How does a small helical protein grip a surface where oily side chains lie among charged ones? Covering hydrocarbon is generally favorable, but a charge stripped of its water needs a partner in return. That is the problem posed by this site on a response regulatory domain-containing protein from a Latescibacteria bacterium.

Target sequence: MLLVEDEDPLREILREFFENRGYEVVAVGSGEEALEVISNKKFQIGLFDLKLPGMDGIELARRAQENDPDMLMLIMTGYPSEESVKKAAESGVYDYIVKPFRLEELEKIIEQVTKEWRMSRENRRLRKKLADLEGEIW

Starting minibinder sequence: GPAERRRQAILRKRLIFVLRIVGKIMAKVTDPDDAEELEELQEIAEETLERVEAGQPRPDDDEIIDEILNRFAEILFAMQ

The binder lays its first and third helices over the target's Pro9, Leu10 and Ile13, nearby charges such as Glu12, Glu16 and Arg21, and the stretch from Lys99 to Glu104. All structures and binding outcomes here are computed, with nothing measured. Each mutant is built from and compared with the template, meaning the best design so far.

What happens with glutamine in place of Arg14 and serine in place of Glu74?

Prediction: The mutant underperforms badly in silico. The binder's Arg14, on the first helix, lies against the target's Glu16 and Asn20 and forms a salt bridge with Glu16. Neutral glutamine only grazes Asn20, and the binder's Leu69 also leaves the target's Ile13. Glu74 had little contact to lose, so the missing arginine is the likelier cause.

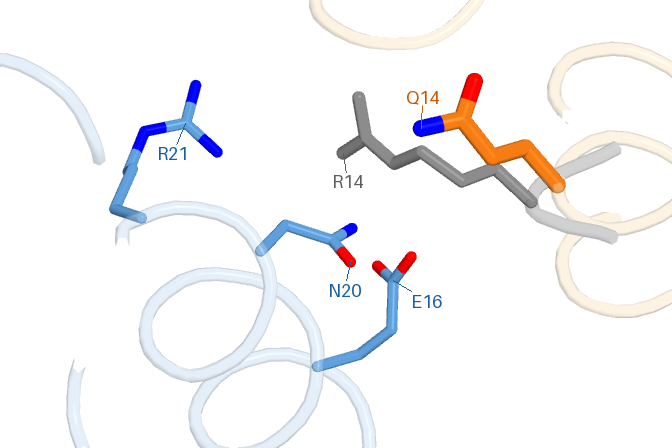
Glutamine in place of Arg14 near the target's Glu16, Asn20 and Arg21, with the old side chain gray, the new one orange and target residues blue. Only one of the repeated predictions is pictured each time, with dashes for its possible hydrogen bonds; the text goes by what most predictions agree on, which may be fewer bonds.

How about asparagine in place of Lys24 and lysine in place of Asp66?

Prediction: Predicted affinity is lower. On the first helix, Lys24 pairs with the target's Asp8 and Glu12, whereas asparagine merely brushes Pro9. On the third, Asp66 pairs with the target's Arg21, and lysine hardly engages that area. Either edit could be responsible.

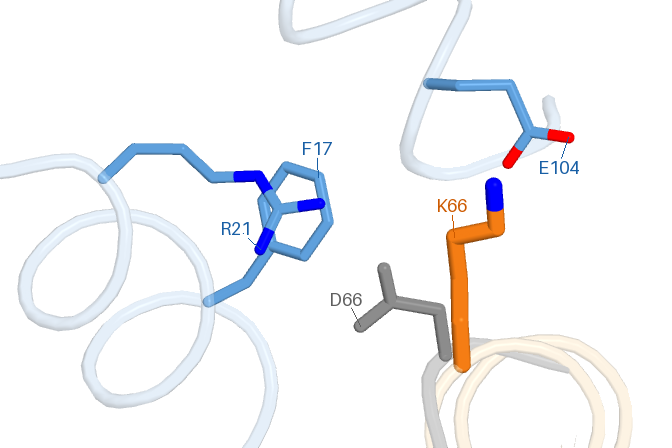
Lysine in place of Asp66, with the target's Phe17, Arg21 and Glu104.

What follows from lysine in place of Arg14 and glutamine in place of Lys28?

Prediction: Binding is far less likely, by the model, which finds no reliable placement for the binder. Lysine keeps the charge at position 14 but lacks arginine's broad hydrogen-bonding tip. Glutamine removes the charge that Lys28 offered the target's Glu7. Their effects cannot be separated here.

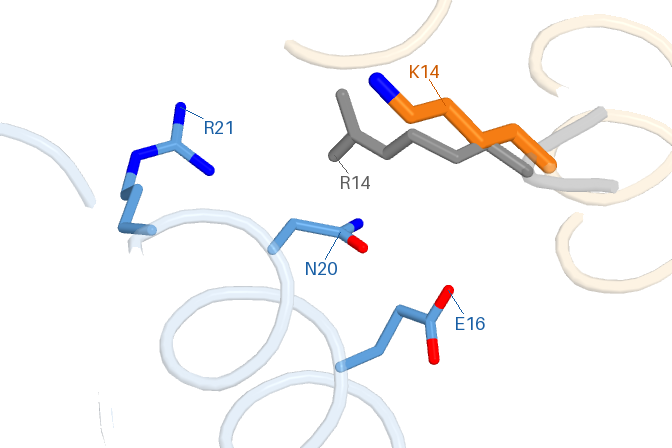
Lysine in place of Arg14, with the target's Glu16, Asn20 and Arg21.

And lysine in place of Arg14 with glutamate in place of Asp66?

Prediction: The modelled interface deteriorates sharply. Glu66 keeps the bridge to the target's Arg21, but Lys14 fails to hold the target's Glu16, and the binder's Leu69 again slips off Ile13. This suggests that position 14 needs arginine's shape as well as its charge.

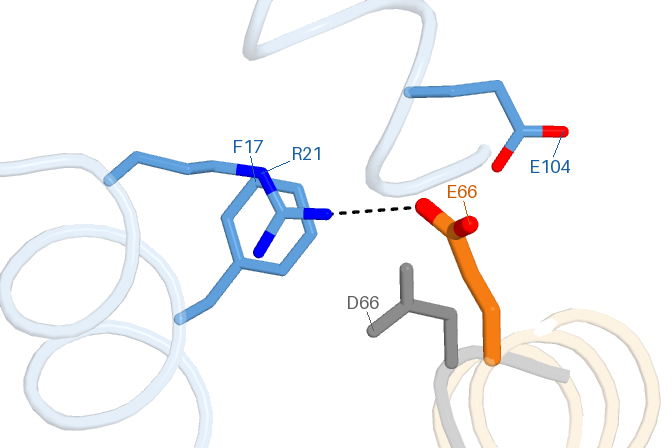
Glutamate in place of Asp66, with the target's Phe17, Arg21 and Glu104.

What do histidine in place of Ile21 and isoleucine in place of Phe77 do?

Prediction: The pair is predicted to be strongly deleterious, leaving no dependable complex. The binder's Ile21 rests on the target's Glu12 and Ile13, where a polar ring may fit poorly. Phe77, late in the third helix, spans the target's Leu10, Lys99, Pro100 and Phe101, a surface that isoleucine probably cannot cover.

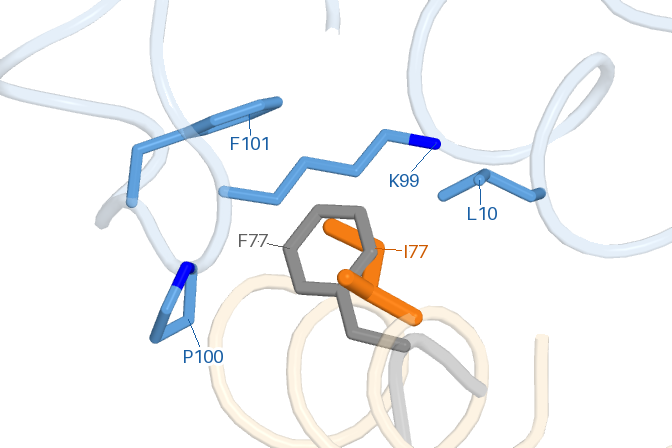
Isoleucine in place of Phe77, with the target's Leu10, Lys99, Pro100 and Phe101.

What about methionine in place of Lys28 and threonine in place of Glu37?

Prediction: This mutant outperforms the template in silico. Met28 gives up the salt bridge to the target's Glu7 but stays against Pro9, whose hydrocarbon ring plausibly suits a nonpolar neighbor. Position 37, on the second helix, has no lasting contact either way, though an indirect effect is possible. Both edits enter the template.

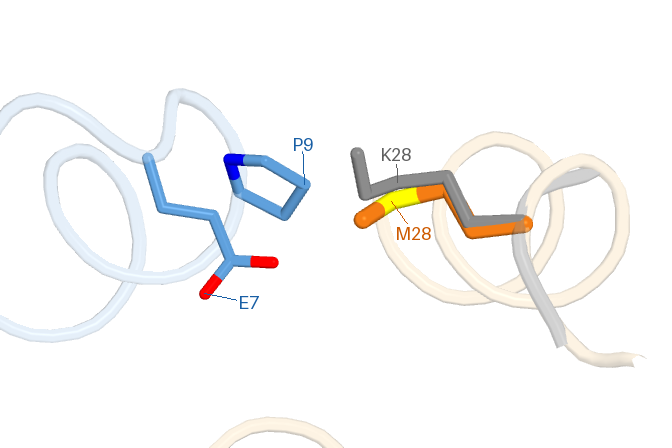
Methionine in place of Lys28, with the target's Glu7 and Pro9.

How does the binder respond to glutamine in place of Arg14 and arginine in place of Ile21?

Prediction: It is much less likely to bind, by the model, and its position becomes uncertain. Glutamine again removes the partner of the target's Glu16. The new arginine might have reached the target's Glu12, but it also brings bulk and charge to the nonpolar Ile13.

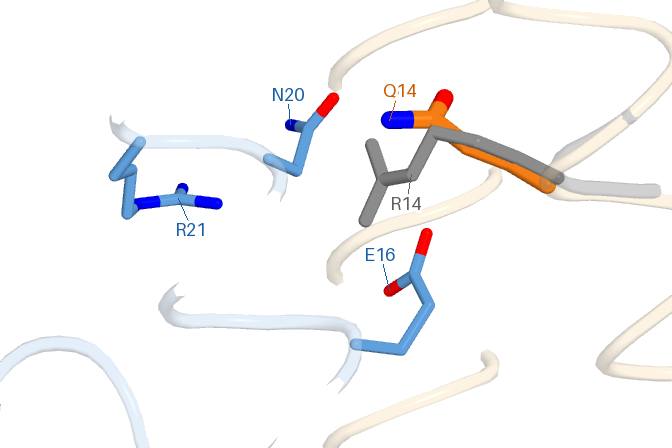
Glutamine in place of Arg14, overlaid on the template's pose, with the target's Glu16, Asn20 and Arg21.

What comes of glutamate in place of both Leu69 and Phe72?

Prediction: Predicted affinity is far lower, with no trustworthy docking. Both original side chains reach from the third helix to the target's Ile13. Burying carboxylates there would cost them their water and offer no compensating charge, a likely reason for the result.

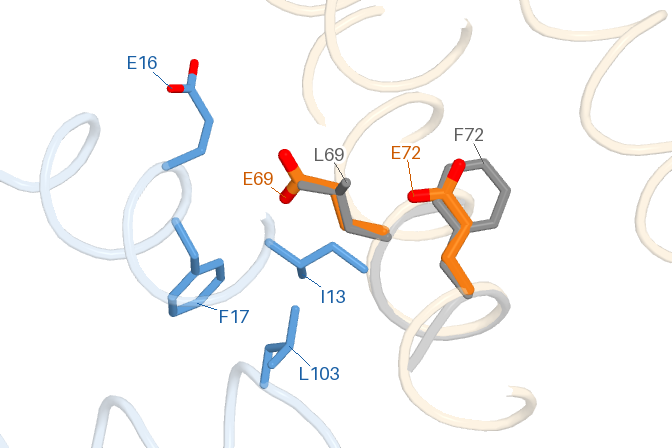
Glutamate in place of Leu69 and Phe72, with the target's Ile13, Glu16, Phe17 and Leu103.

What about aspartate in place of Glu67 and valine in place of Asn70?

Prediction: The mutant falls far behind in silico, and the model cannot settle on a complex. Glu67 bridges to the target's Arg102, which shorter aspartate may struggle to reach. Asn70 nestles against the target's Arg102 and Leu103, hydrogen bonding to the Leu103 backbone and to Glu104. Valine's side chain cannot make such bonds.

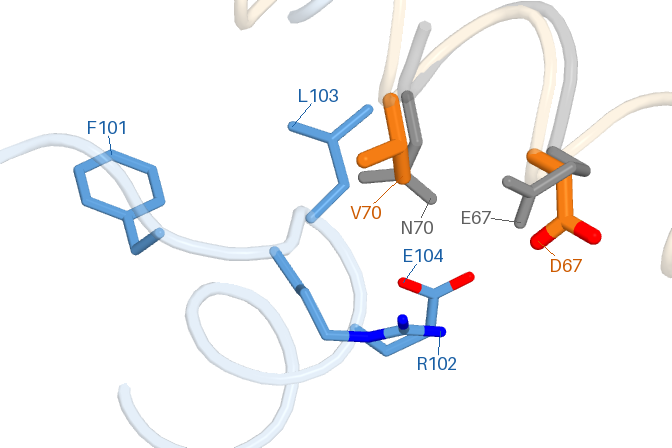
Valine in place of Asn70 and aspartate in place of Glu67, with the target's Phe101, Arg102, Leu103 and Glu104.

What happens with glutamate in place of Ala73 and leucine in place of Phe77?

Prediction: The modelled interface deteriorates severely, and the binder shifts. Ala73 sat just within reach of the target's Leu10 and Ile13. Now Glu73 meets the target's Glu82 and Lys86, and Leu77 also meets Glu82. A larger, charged side chain facing a nonpolar patch, the missing aromatic ring, or both could undo the original fit.

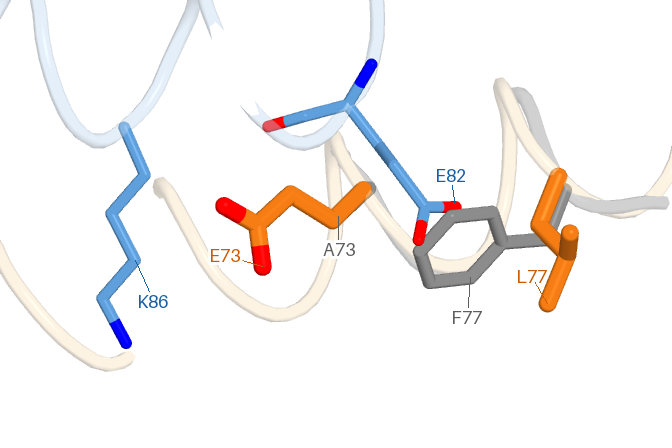
Leucine in place of Phe77 and glutamate in place of Ala73, with the target's Glu82 and Lys86 and the template overlaid on the mutant's pose.

How do threonine in place of Ile21 and valine in place of Asp66 fare?

Prediction: Together they are predicted to be beneficial. Val66 forfeits the bridge to the target's Arg21, but settles against its Phe17 and Glu104 and removes a negative charge from beside Glu104. Thr21 keeps touching the target's Ile13. Elsewhere, the binder's Arg14 gains a hydrogen bond to Asn20, while its Lys24 lets go of Asp8. Nonpolar contact without repulsion may explain the gain, though neither edit is tested alone. Both carry forward.

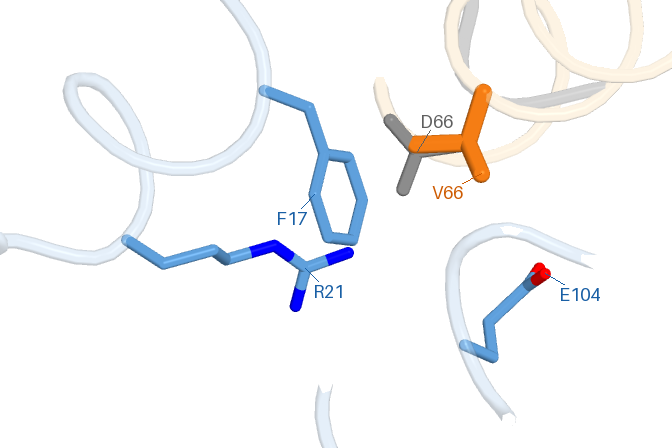
Valine in place of Asp66, with the target's Phe17, Arg21 and Glu104.

What about threonine in place of Val66 and lysine in place of Glu67?

Prediction: Predicted affinity is much lower. Threonine resembles valine in shape but is more polar, and it loses the target's Phe17 while keeping Glu104. Lys67 now shares the charge of the target's Arg102, and the salt bridge disappears. Both losses may contribute.

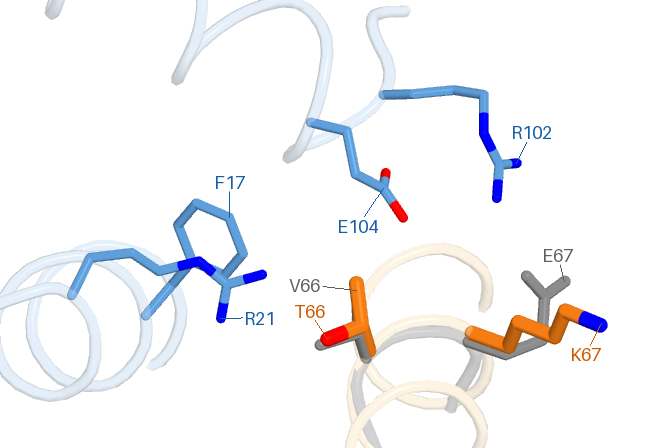
Threonine in place of Val66 and lysine in place of Glu67, with the target's Phe17, Arg21, Arg102 and Glu104.

What follows from leucine in place of Glu67 and phenylalanine in place of Leu76?

Prediction: The mutant underperforms heavily in silico, without a credible bound arrangement. Leucine cannot form a salt bridge with the target's Arg102. Leu76 fits against the target's Pro9 and Leu10, where a rigid ring may be too bulky, although the loss of Glu67 could suffice.

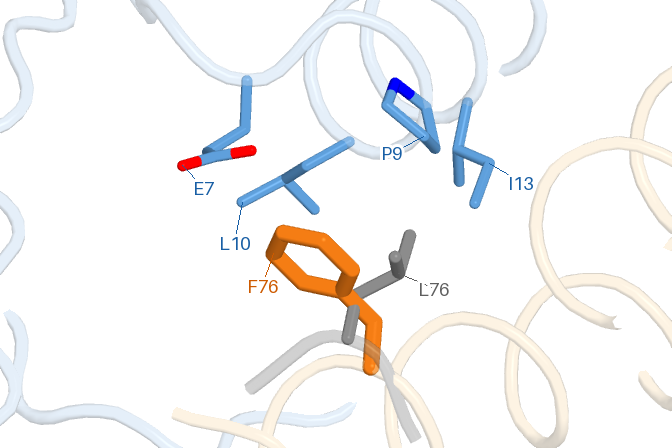
Phenylalanine in place of Leu76, with the target's Glu7, Pro9, Leu10 and Ile13.

And isoleucine in place of Glu67 with valine in place of Leu69?

Prediction: By the model, binding becomes far less likely, and the binder docks differently. Ile67 finds no stable partner, and Val69 lands on the target's Lys86 and Ala89 instead of Ile13. Losing the pairing with Arg102 while shortening a central nonpolar side chain probably weakens the original arrangement.

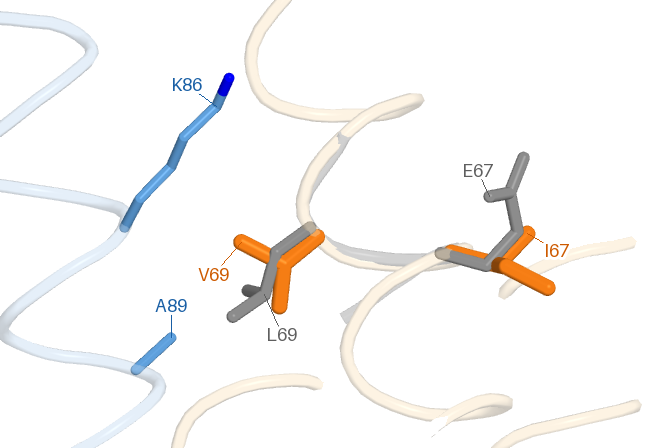
Valine in place of Leu69 and isoleucine in place of Glu67, with the target's Lys86 and Ala89 and the template overlaid on the mutant's pose.

What do leucine in place of Ile10 and methionine in place of Leu69 bring?

Prediction: These edits are predicted to be highly deleterious. The binder's position 10 only skims the target's Asn20, before and after. Met69 keeps the target's Ile13 and even extends to its Phe17 and Leu103. The contacts do not explain this result, a reminder that touching more need not mean fitting better.

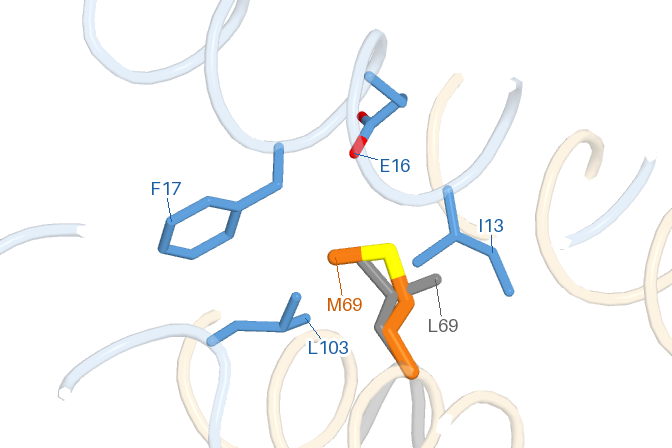
Methionine in place of Leu69, with the target's Ile13, Glu16, Phe17 and Leu103.

How about glutamate in place of Lys24 and glutamine in place of Arg71?

Prediction: The modelled interface improves, and both edits are kept. Glu24 abandons the salt bridge to the target's Glu12 and only grazes Pro9, while position 71 has no persistent contact in either form. The contacts offer no explanation, but the bridge from Lys24 appears dispensable.

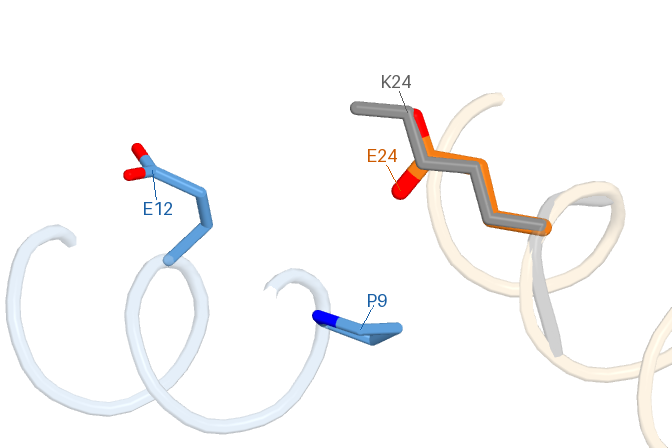
Glutamate in place of Lys24, with the target's Pro9 and Glu12.

This mutant is the best overall, with a confidently modelled interface and far higher predicted affinity than the start. It carries Thr21, Glu24, Met28, Thr37, Val66 and Gln71.

Final sequence: GPAERRRQAILRKRLIFVLRTVGEIMAMVTDPDDAETLEELQEIAEETLERVEAGQPRPDDDEIIVEILNQFAEILFAMQ

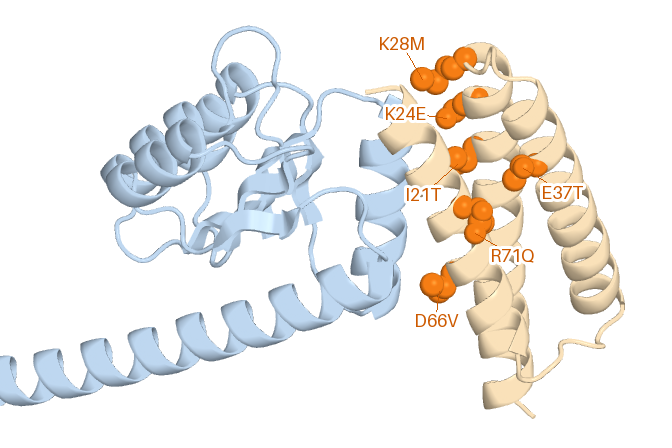
The final complex, with the target pale blue, the binder pale orange and side chains that differ from the start as orange spheres.

The predictions favor a nonpolar center held by precisely placed polar groups. The binder's Phe17, Leu69 and Phe72 cover the target's Ile13, joined by compact Thr21. Leu76 and Met28 meet the target's Pro9, aromatic Phe77 lies between its Leu10 and the Lys99 to Phe101 loop, and nonpolar Val66 meets its Phe17.

Around that center, the favored binder keeps arginine at 14 for the target's Glu16, glutamate at 67 for its Arg102, and asparagine at 70 for its Leu103 backbone and Glu104. The original salt bridges from binder positions 24, 28 and 66 can go. Since edits come in pairs, individual roles remain inferences, but the predictions argue against putting charge at binder positions 69, 72 and 73, enlarging position 21, or assuming that a similar side chain will serve for Arg14, Glu67, Leu69 or Phe77.